# Minibinder substitutions at the interface with Bartonella quintana ribonuclease H

The starting design is a 69-residue minibinder that sits against ribonuclease H from Bartonella quintana mainly through its second and fourth helices. All structures and effects described here come from computation and have not been measured experimentally.

Target sequence: MLNQQKVVEIYTDGACSGNPGVGGWGAILRWNGHERELYSGEVQTTNNRMELMAAICALKVLKEACSVDLYTDSVYVRNGISLWLERWKMNNWRTTSKKTVKNIELWKALEDVCSLHTIRWHWVKGHAGHPDNERADALARKAITEYRKNGYFSA

Starting binder sequence: QARDLSLRELRRELKERIRRGEITSANEAVRFVMENAPGQIEEGLRELVRLGIISEEDMEDYLDMYREQ

In silico complex, binder last:
């Protein structure tokens, strides 16, 4: 019995200029010899928000349930997915110090889109030797550059 | 290779690697701090904020995670 799901590779990255500042995210989706580049950003954001947005928006583009290989070098996404998400849910989205977990709506959105697919996460250690993550980084930075030139995010 | 750089060594290494283009993103900088200065994570993240590489909000995200049991 063969799995009929489409297999998609996704490469994501986020970037932010300053503290806080204009941020961008980039993603590359690849399947069956086809490729799609996505990028956009936000006017006042953080690196961690852009890393989450890259994954969320890339997965949202998929029109049907897919088998996804998702590549990110985000320590924030890795730790959230691997270590903290279940604990946050069990503790009503609060930290041990009683603070509300930051970026709750993005974490919930990520969980929702992930539930539609079969996701294999690949935690890459930087962009060296990972040319598609270098490309995703370039897309994230392109979003910022275009915003600074044009005053809006065009993608 | 387990390293635990002192804060002074970490600051020097960060500046040099950034200058040489070996650290070019917030993710690379954060990973460098966590992998090479595990005894200095809080002060290392504060250094990244001072350098403008991550925001205070990004730093608080990481610190909240690392202070949780």
């Amino acid at each position: 019995m063969l799995n009929q799901q489409k297999v998609v590779e996704i490469y994501t990255d986020g970037a932010c200029s300053g503290n806080p500042g204009v941020g961008g995210w980039g993603a590359i989706l690849r399947w069956n010899g086809h490729e799609r580049e996505l990028y956009s950003g936000e006017v006042q954001t953080t690196n961690n928000r852009m890393e989450l947005m890259a994954a969320i928006c890339a997965l949202k583009v998929l029109k049907e349930a897919c088998s996804v290989d998702l590549y990110t070098d985000s320590v924030y996404v890795r730790n959230g997915i691997s270590l903290w998400l279940e604990r946050w849910k069990m503790n009503n989205w609060r930290t041990t110090s009683k603070k509300t977990v930051k970026n709750i709506e993005l974490w919930k959105a990520l969980e929702d889109v992930c539930s539609l697919h079969t996701i294999r996460w690949h935690w890459v250690k930087g962009h060296a030797g990972h040319p598609d993550n270098e490309r995703a980084d370039a897309l994230a930075r392109k979003a910022i550059t275009e915003y600074r030139k044009n005053g809006y995010f065009s993608a | 290779q387990a390293r635990d750089l002192s804060l002074r060594e970490l600051r020097r290494e960060l500046k040099e690697r950034i200058r040489r283009g070996e650290i070019t993103s917030a993710n690379e900088a954060v990973r460098f701090v966590m992998e090479n200065a595990p005894g200095q994570i809080e002060e290392g993240l504060r250094e990244l904020v001072r350098l403008g590489i991550i925001s205070e909000e990004d730093m608080e995200d990481y610190l909240d995670m690392y202070r949780e049991q």

Binder helix 2 lies against target Asp73 to Val75 and the loop carrying Lys125. Helix 4 runs from a polar patch at target Thr46 and Asn48 to an aromatic one formed by Tyr76, Trp84 and Trp88. Each candidate is compared with the working design, the best sequence up to that point.

## Helix 4 along target Tyr76

Met65Tyr replaces a binder methionine that rests against target Tyr76, Asn79, Trp84 and Trp88. The sequence containing it is predicted to bind about as tightly as the start, so methionine stays. The tyrosine keeps Trp84 and reaches target Arg87 but gives up the other contacts, a trade that may roughly balance.

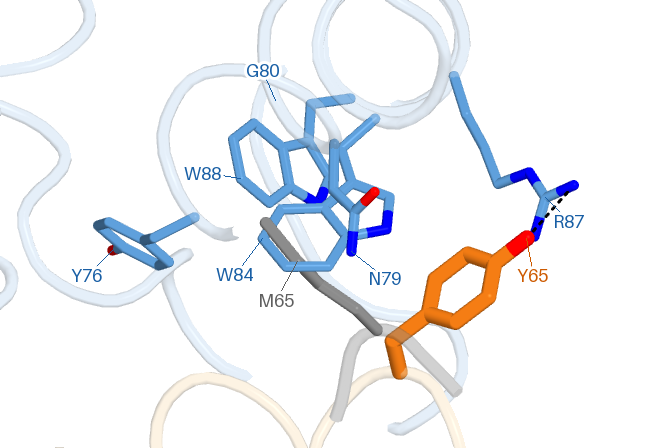
Met65Tyr, with the old side chain in gray, the new one in orange, and target residues including Tyr76, Trp84 and Arg87 in blue. Only one of the repeated predictions is pictured each time, with dashes for its possible hydrogen bonds; the text follows the consensus of the predictions, so the two can differ.

Tyr62His changes a residue that hydrogen-bonds to target Asn48 and lies against Val75 and Tyr76. Taken on its own, it appears to favor binding strongly in the prediction, and it enters the working design. Histidine keeps Val75 and Tyr76 without the hydrogen bond. Binder Met65 gains target Gly80, and binder Asp64 moves its salt bridge from target Lys99 to Lys102, which binder Glu60 releases. The smaller ring may let the helix settle more comfortably.

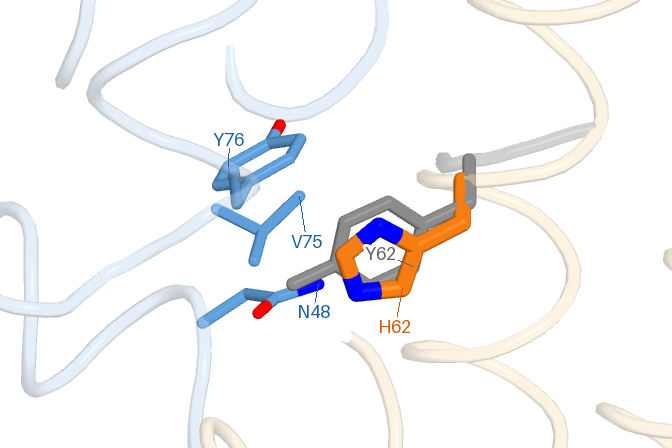
Tyr62His beside target Asn48, Val75 and Tyr76.

Asp61Glu lengthens an acid that now hydrogen-bonds to target Asn48 and Asn103 and touches Tyr76. Computed binding is essentially unaltered, and aspartate stays. Glutamate keeps these interactions and also meets target Lys102, suggesting that the site tolerates extra length when the carboxylate is preserved.

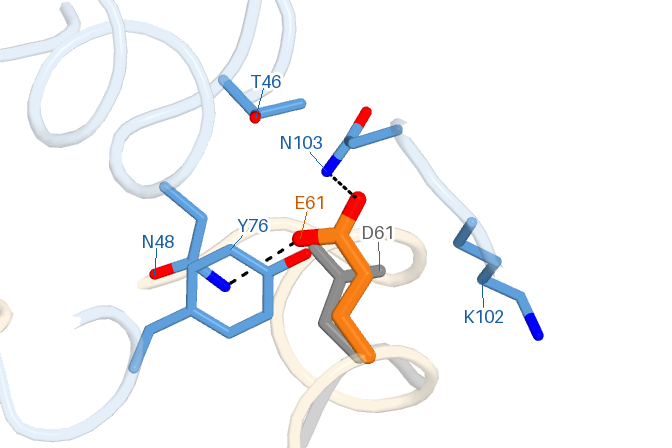
Asp61Glu among target Asn48, Tyr76, Lys102 and Asn103.

## Polar contacts of both helices and the loop before helix 4

Asn27Gly removes a helix 2 side chain that hydrogen-bonds to target Glu51 and Asp73 and touches Ser74. This substitution weakens predicted binding and is dropped. Glycine only grazes target Asp73 and Val75. Binder Ser25 picks up a hydrogen bond to Asp73, but that apparently cannot replace an amide able to engage both acids.

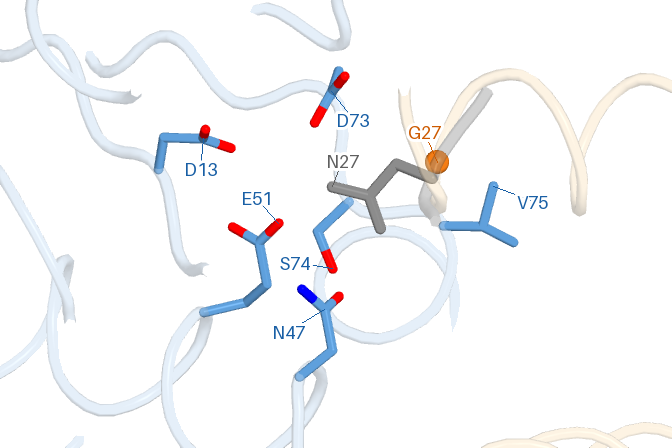
Asn27Gly with target Glu51, Asp73, Ser74 and Val75.

Asp61Pro takes away the carboxylate held by target Asn48 and Asn103. The variant is modelled as a weaker binder than the working design and is not kept. Proline contacts target Tyr76 and Trp84 but makes neither hydrogen bond, and binder Met65 loses Tyr76 and Asn79. The missing bonds probably matter, and proline may also distort helix 4.

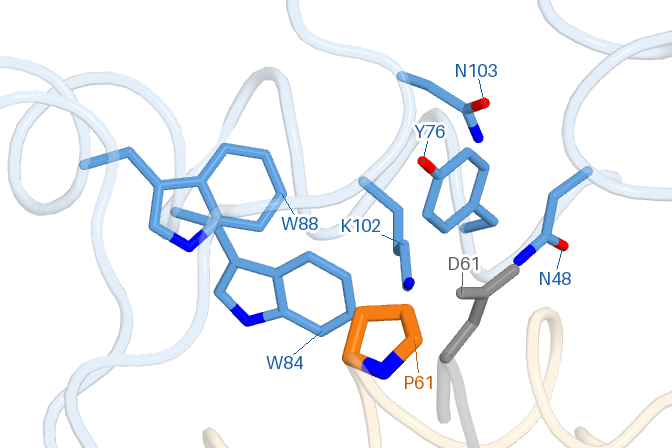
Asp61Pro near target Asn48, Tyr76, Trp84 and Asn103.

Glu57Gln neutralizes a residue early in helix 4 that leans on target Thr46. The sequence containing it is predicted to bind more tightly and becomes the working design. Glutamine keeps that contact and adds a hydrogen bond to target Asn103. Either the bond or the removal of a charge from this acidic stretch of the binder could account for the gain.

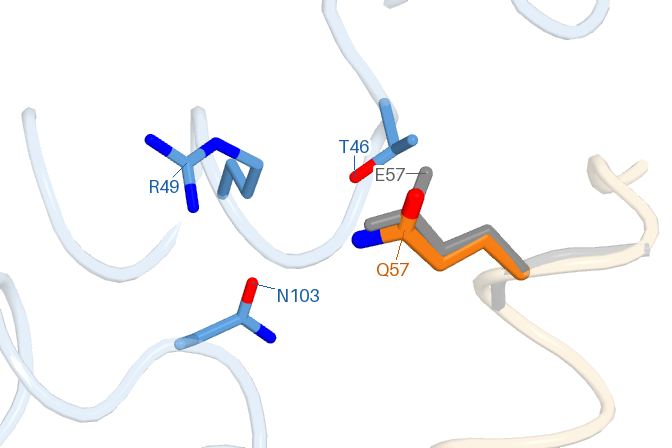
Glu57Gln with target Thr46, Arg49 and Asn103.

Glu28Gln makes the same exchange on helix 2, where the glutamate touches target Gly126 and hydrogen-bonds to the backbone of His127. By itself it appears neutral for computed binding, and it is not adopted. Glutamine makes only faint contact with either residue, so those interactions probably contribute little.

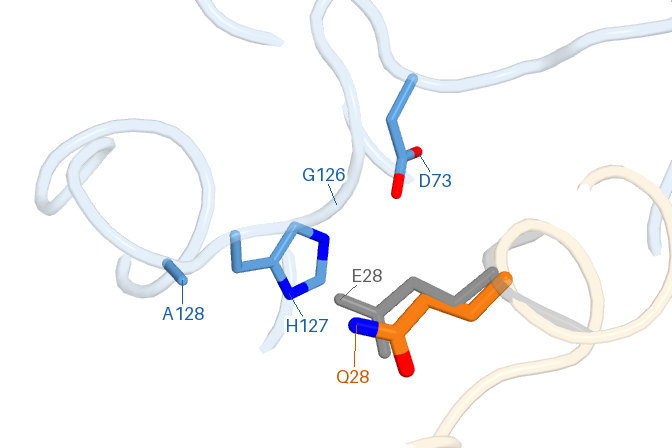
Glu28Gln beside target Gly126 and His127.

Ile54Leu alters a binder loop residue that only brushes target Asn19. The computed result is much weaker binding, and isoleucine stays. Leucine has no stable target contact, and hydrogen bonds are lost between the binder Gly52 backbone and target Asn19, and between binder Asn27 and target Asn47. The residue's own contacts do not explain so large an effect; isoleucine may support the loop shape that positions other residues.

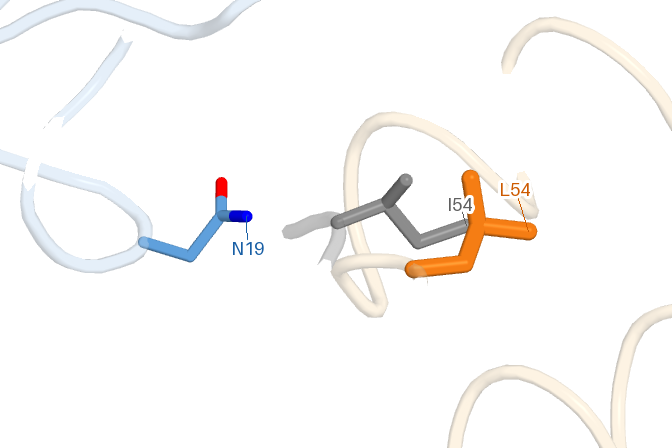
Ile54Leu near target Asn19.

Asp61Lys reverses the charge of the residue that links target Asn48 and Asn103. This substitution greatly weakens predicted binding and is discarded. The variant cannot be placed reliably on the target, so its contacts are unknown. A long, positive side chain plausibly suits neither the carboxylate's hydrogen-bonding role nor the neighborhood of target Lys102.

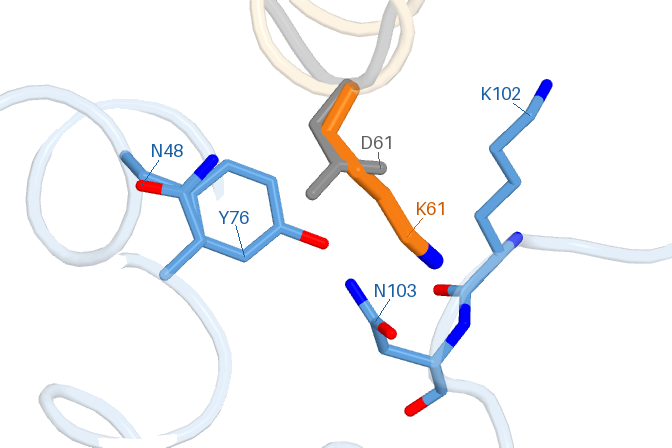
Asp61Lys laid onto the earlier design's pose, with target Asn48, Tyr76, Lys102 and Asn103.

## Helix 2 against target Val75 and Lys125

Met34Trp enlarges a side chain that scarcely reaches target Val75. The variant is about level with the working design in predicted binding, so methionine remains. Tryptophan does rest against Val75, but extra bulk at this edge of the interface seems to offer little.

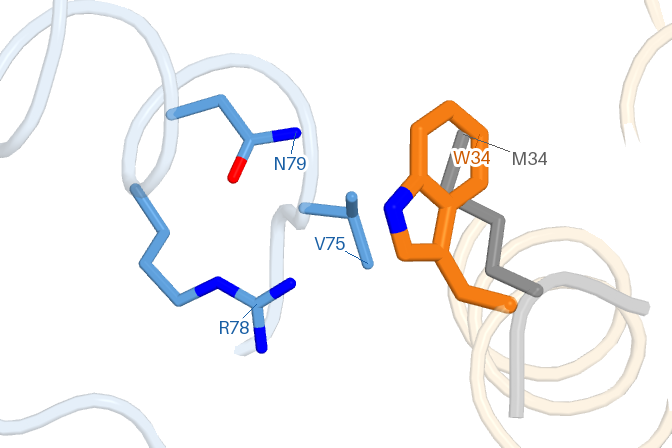
Met34Trp with target Val75, Arg78 and Asn79.

Arg31Tyr replaces an arginine that hydrogen-bonds to the backbones of target Asp73 and Val124, touches Val75 and Lys125, and sits near the like-charged Arg78. The sequence containing it is expected to bind more loosely and is set aside. Tyrosine keeps the packing and the Val124 bond, but not the Asp73 bond, and binder Asn27 loses its bond to target Asn47. The rigid ring may disturb how helix 2 sits.

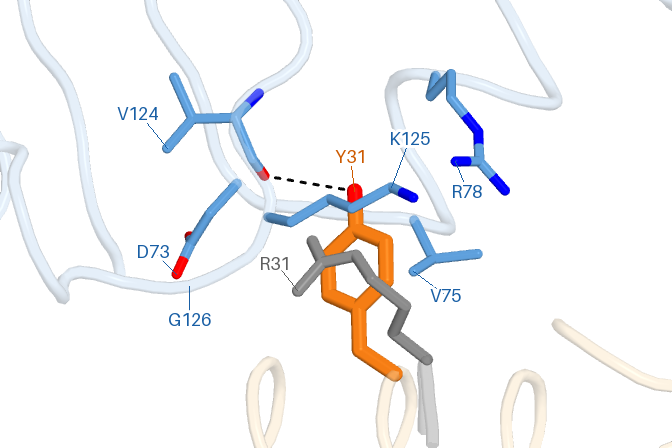
Arg31Tyr among target Asp73, Val75, Val124 and Lys125.

Arg31Asp puts a short acid in place of the same arginine, removing the positive charge near target Arg78. Taken alone, it appears to disfavor binding in the model, and arginine stays. Aspartate only skims target Val75, Arg78 and Lys125, although binder Glu35 gains a salt bridge to Lys125. The new side chain is probably too short to pack well or to benefit from Arg78.

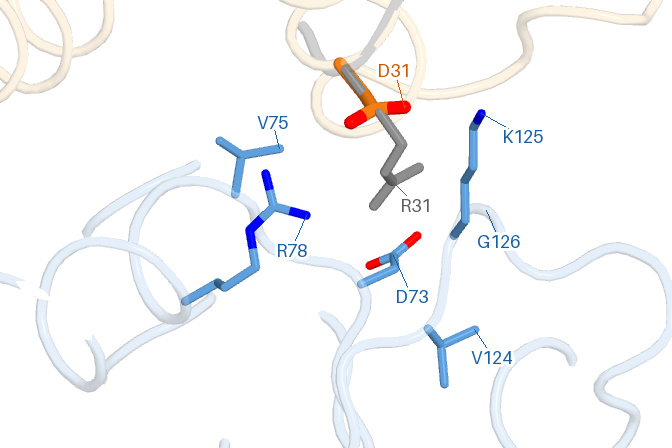
Arg31Asp with target Val75, Arg78 and Lys125.

## The target's aromatic patch and lysine-bearing loops

Met65Tyr returns in a design that now carries His62 and Gln57, where the methionine touches target Tyr76, Asn79, Gly80, Trp84 and Trp88. The computation gives weaker binding, and the candidate is dropped. Tyrosine holds only Trp84, without the Arg87 contact it made earlier, and binder Glu68 loses Trp84. Flexible methionine seems to follow this surface better, and there may be more to lose here than in the starting design.

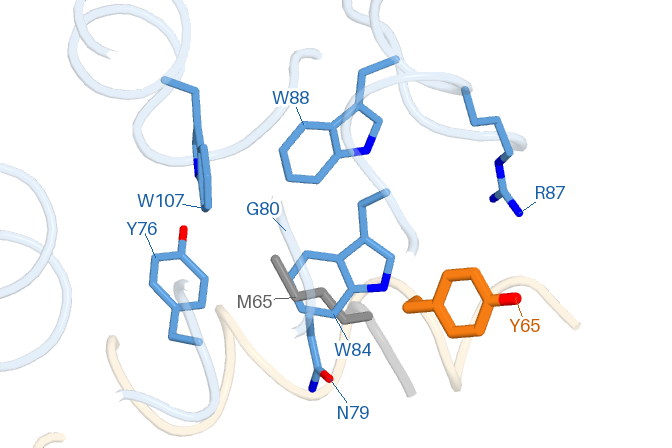
Met65Tyr among target Tyr76, Asn79, Gly80, Trp84 and Trp88.

Glu35Asp shortens a helix 2 acid in marginal contact with target Lys125. The substitution leaves predicted binding about as it is and is not carried forward. Aspartate makes no consistent target contact, which suggests that the glutamate contributes little in this design.

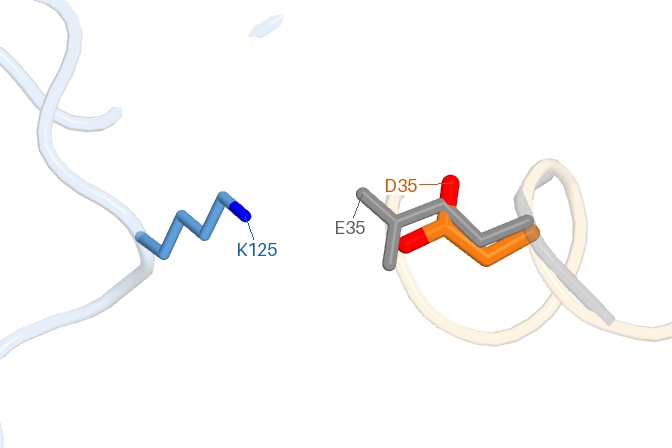
Glu35Asp near target Lys125.

Asp64Gln replaces the helix 4 acid that forms a salt bridge with target Lys102. The variant is predicted to be a stronger binder than the working design and takes its place. Glutamine lies against target Thr95 and Lys102 and hydrogen-bonds to the backbones of Thr100 and Lys102. The binder's Asp58 backbone also gains a bond to target Asn48, and its Glu68 a bond to the target Ser97 backbone. The longer amide's hold on the loop likely outweighs the lost charge pair.

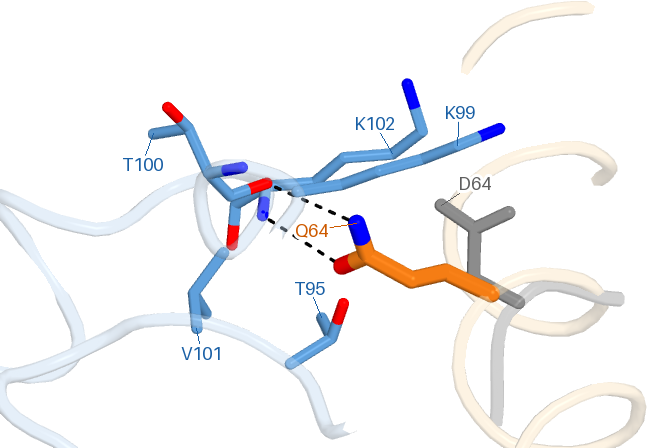
Asp64Gln beside target Thr95, Thr100 and Lys102.

Arg31Ile removes an arginine that at this stage bonds to the target Asp73 backbone and touches Val75 and Lys125. The sequence containing it binds with about unchanged tightness in the prediction, so arginine is retained. Isoleucine contacts only Lys125, while binder Glu35 gains packing and a salt bridge with that lysine. Together these may compensate, though the salt bridge also appears with tyrosine and aspartate and cannot be the whole explanation.

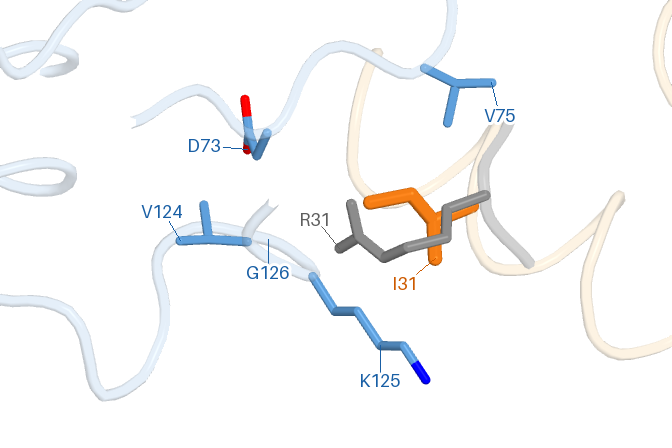
Arg31Ile with target Asp73, Val75 and Lys125.

## The whole interface

The best design is Tyr62His + Glu57Gln + Asp64Gln. It is predicted to bind far better than the start, and its interface is modelled with confidence.

Final binder sequence: QARDLSLRELRRELKERIRRGEITSANEAVRFVMENAPGQIEEGLRELVRLGIISEQDMEDHLQMYREQ

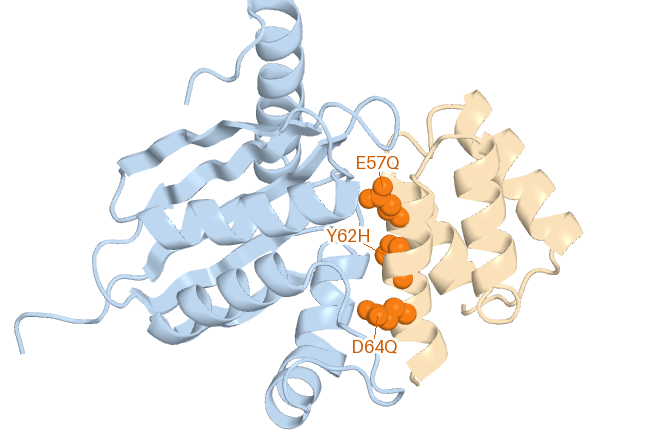
The final complex, with the target in pale blue, the binder in pale orange and the side chains that differ from the start as orange spheres.

The predictions favor a helix 4 that matches both the polar and the aromatic parts of this target. Binder position 61 suits an acid, aspartate or glutamate, facing target Asn48 and Asn103. Position 62 does better with histidine than tyrosine against target Val75 and Tyr76, and position 65 suits a flexible methionine across the tryptophans. Glutamine is preferred over the starting acids at 57 and 64. At 64 it reaches the target's loop backbone, whereas at 57 the bond to target Asn103 is absent from the final model, leaving the reason uncertain. Binder Asp58 and Glu68 also form hydrogen bonds, but no candidate tests them.

Elsewhere on the binder, the predictions favor keeping the Asn27 amide against target Glu51 and Asp73, isoleucine at loop position 54, and arginine or isoleucine at 31. Positions 28, 34 and 35 tolerate the substitutions tried. The predictions argue against lysine or proline at 61, leucine at 54, glycine at 27, tyrosine or aspartate at 31, and tyrosine at 65 once His62 and Gln57 are present.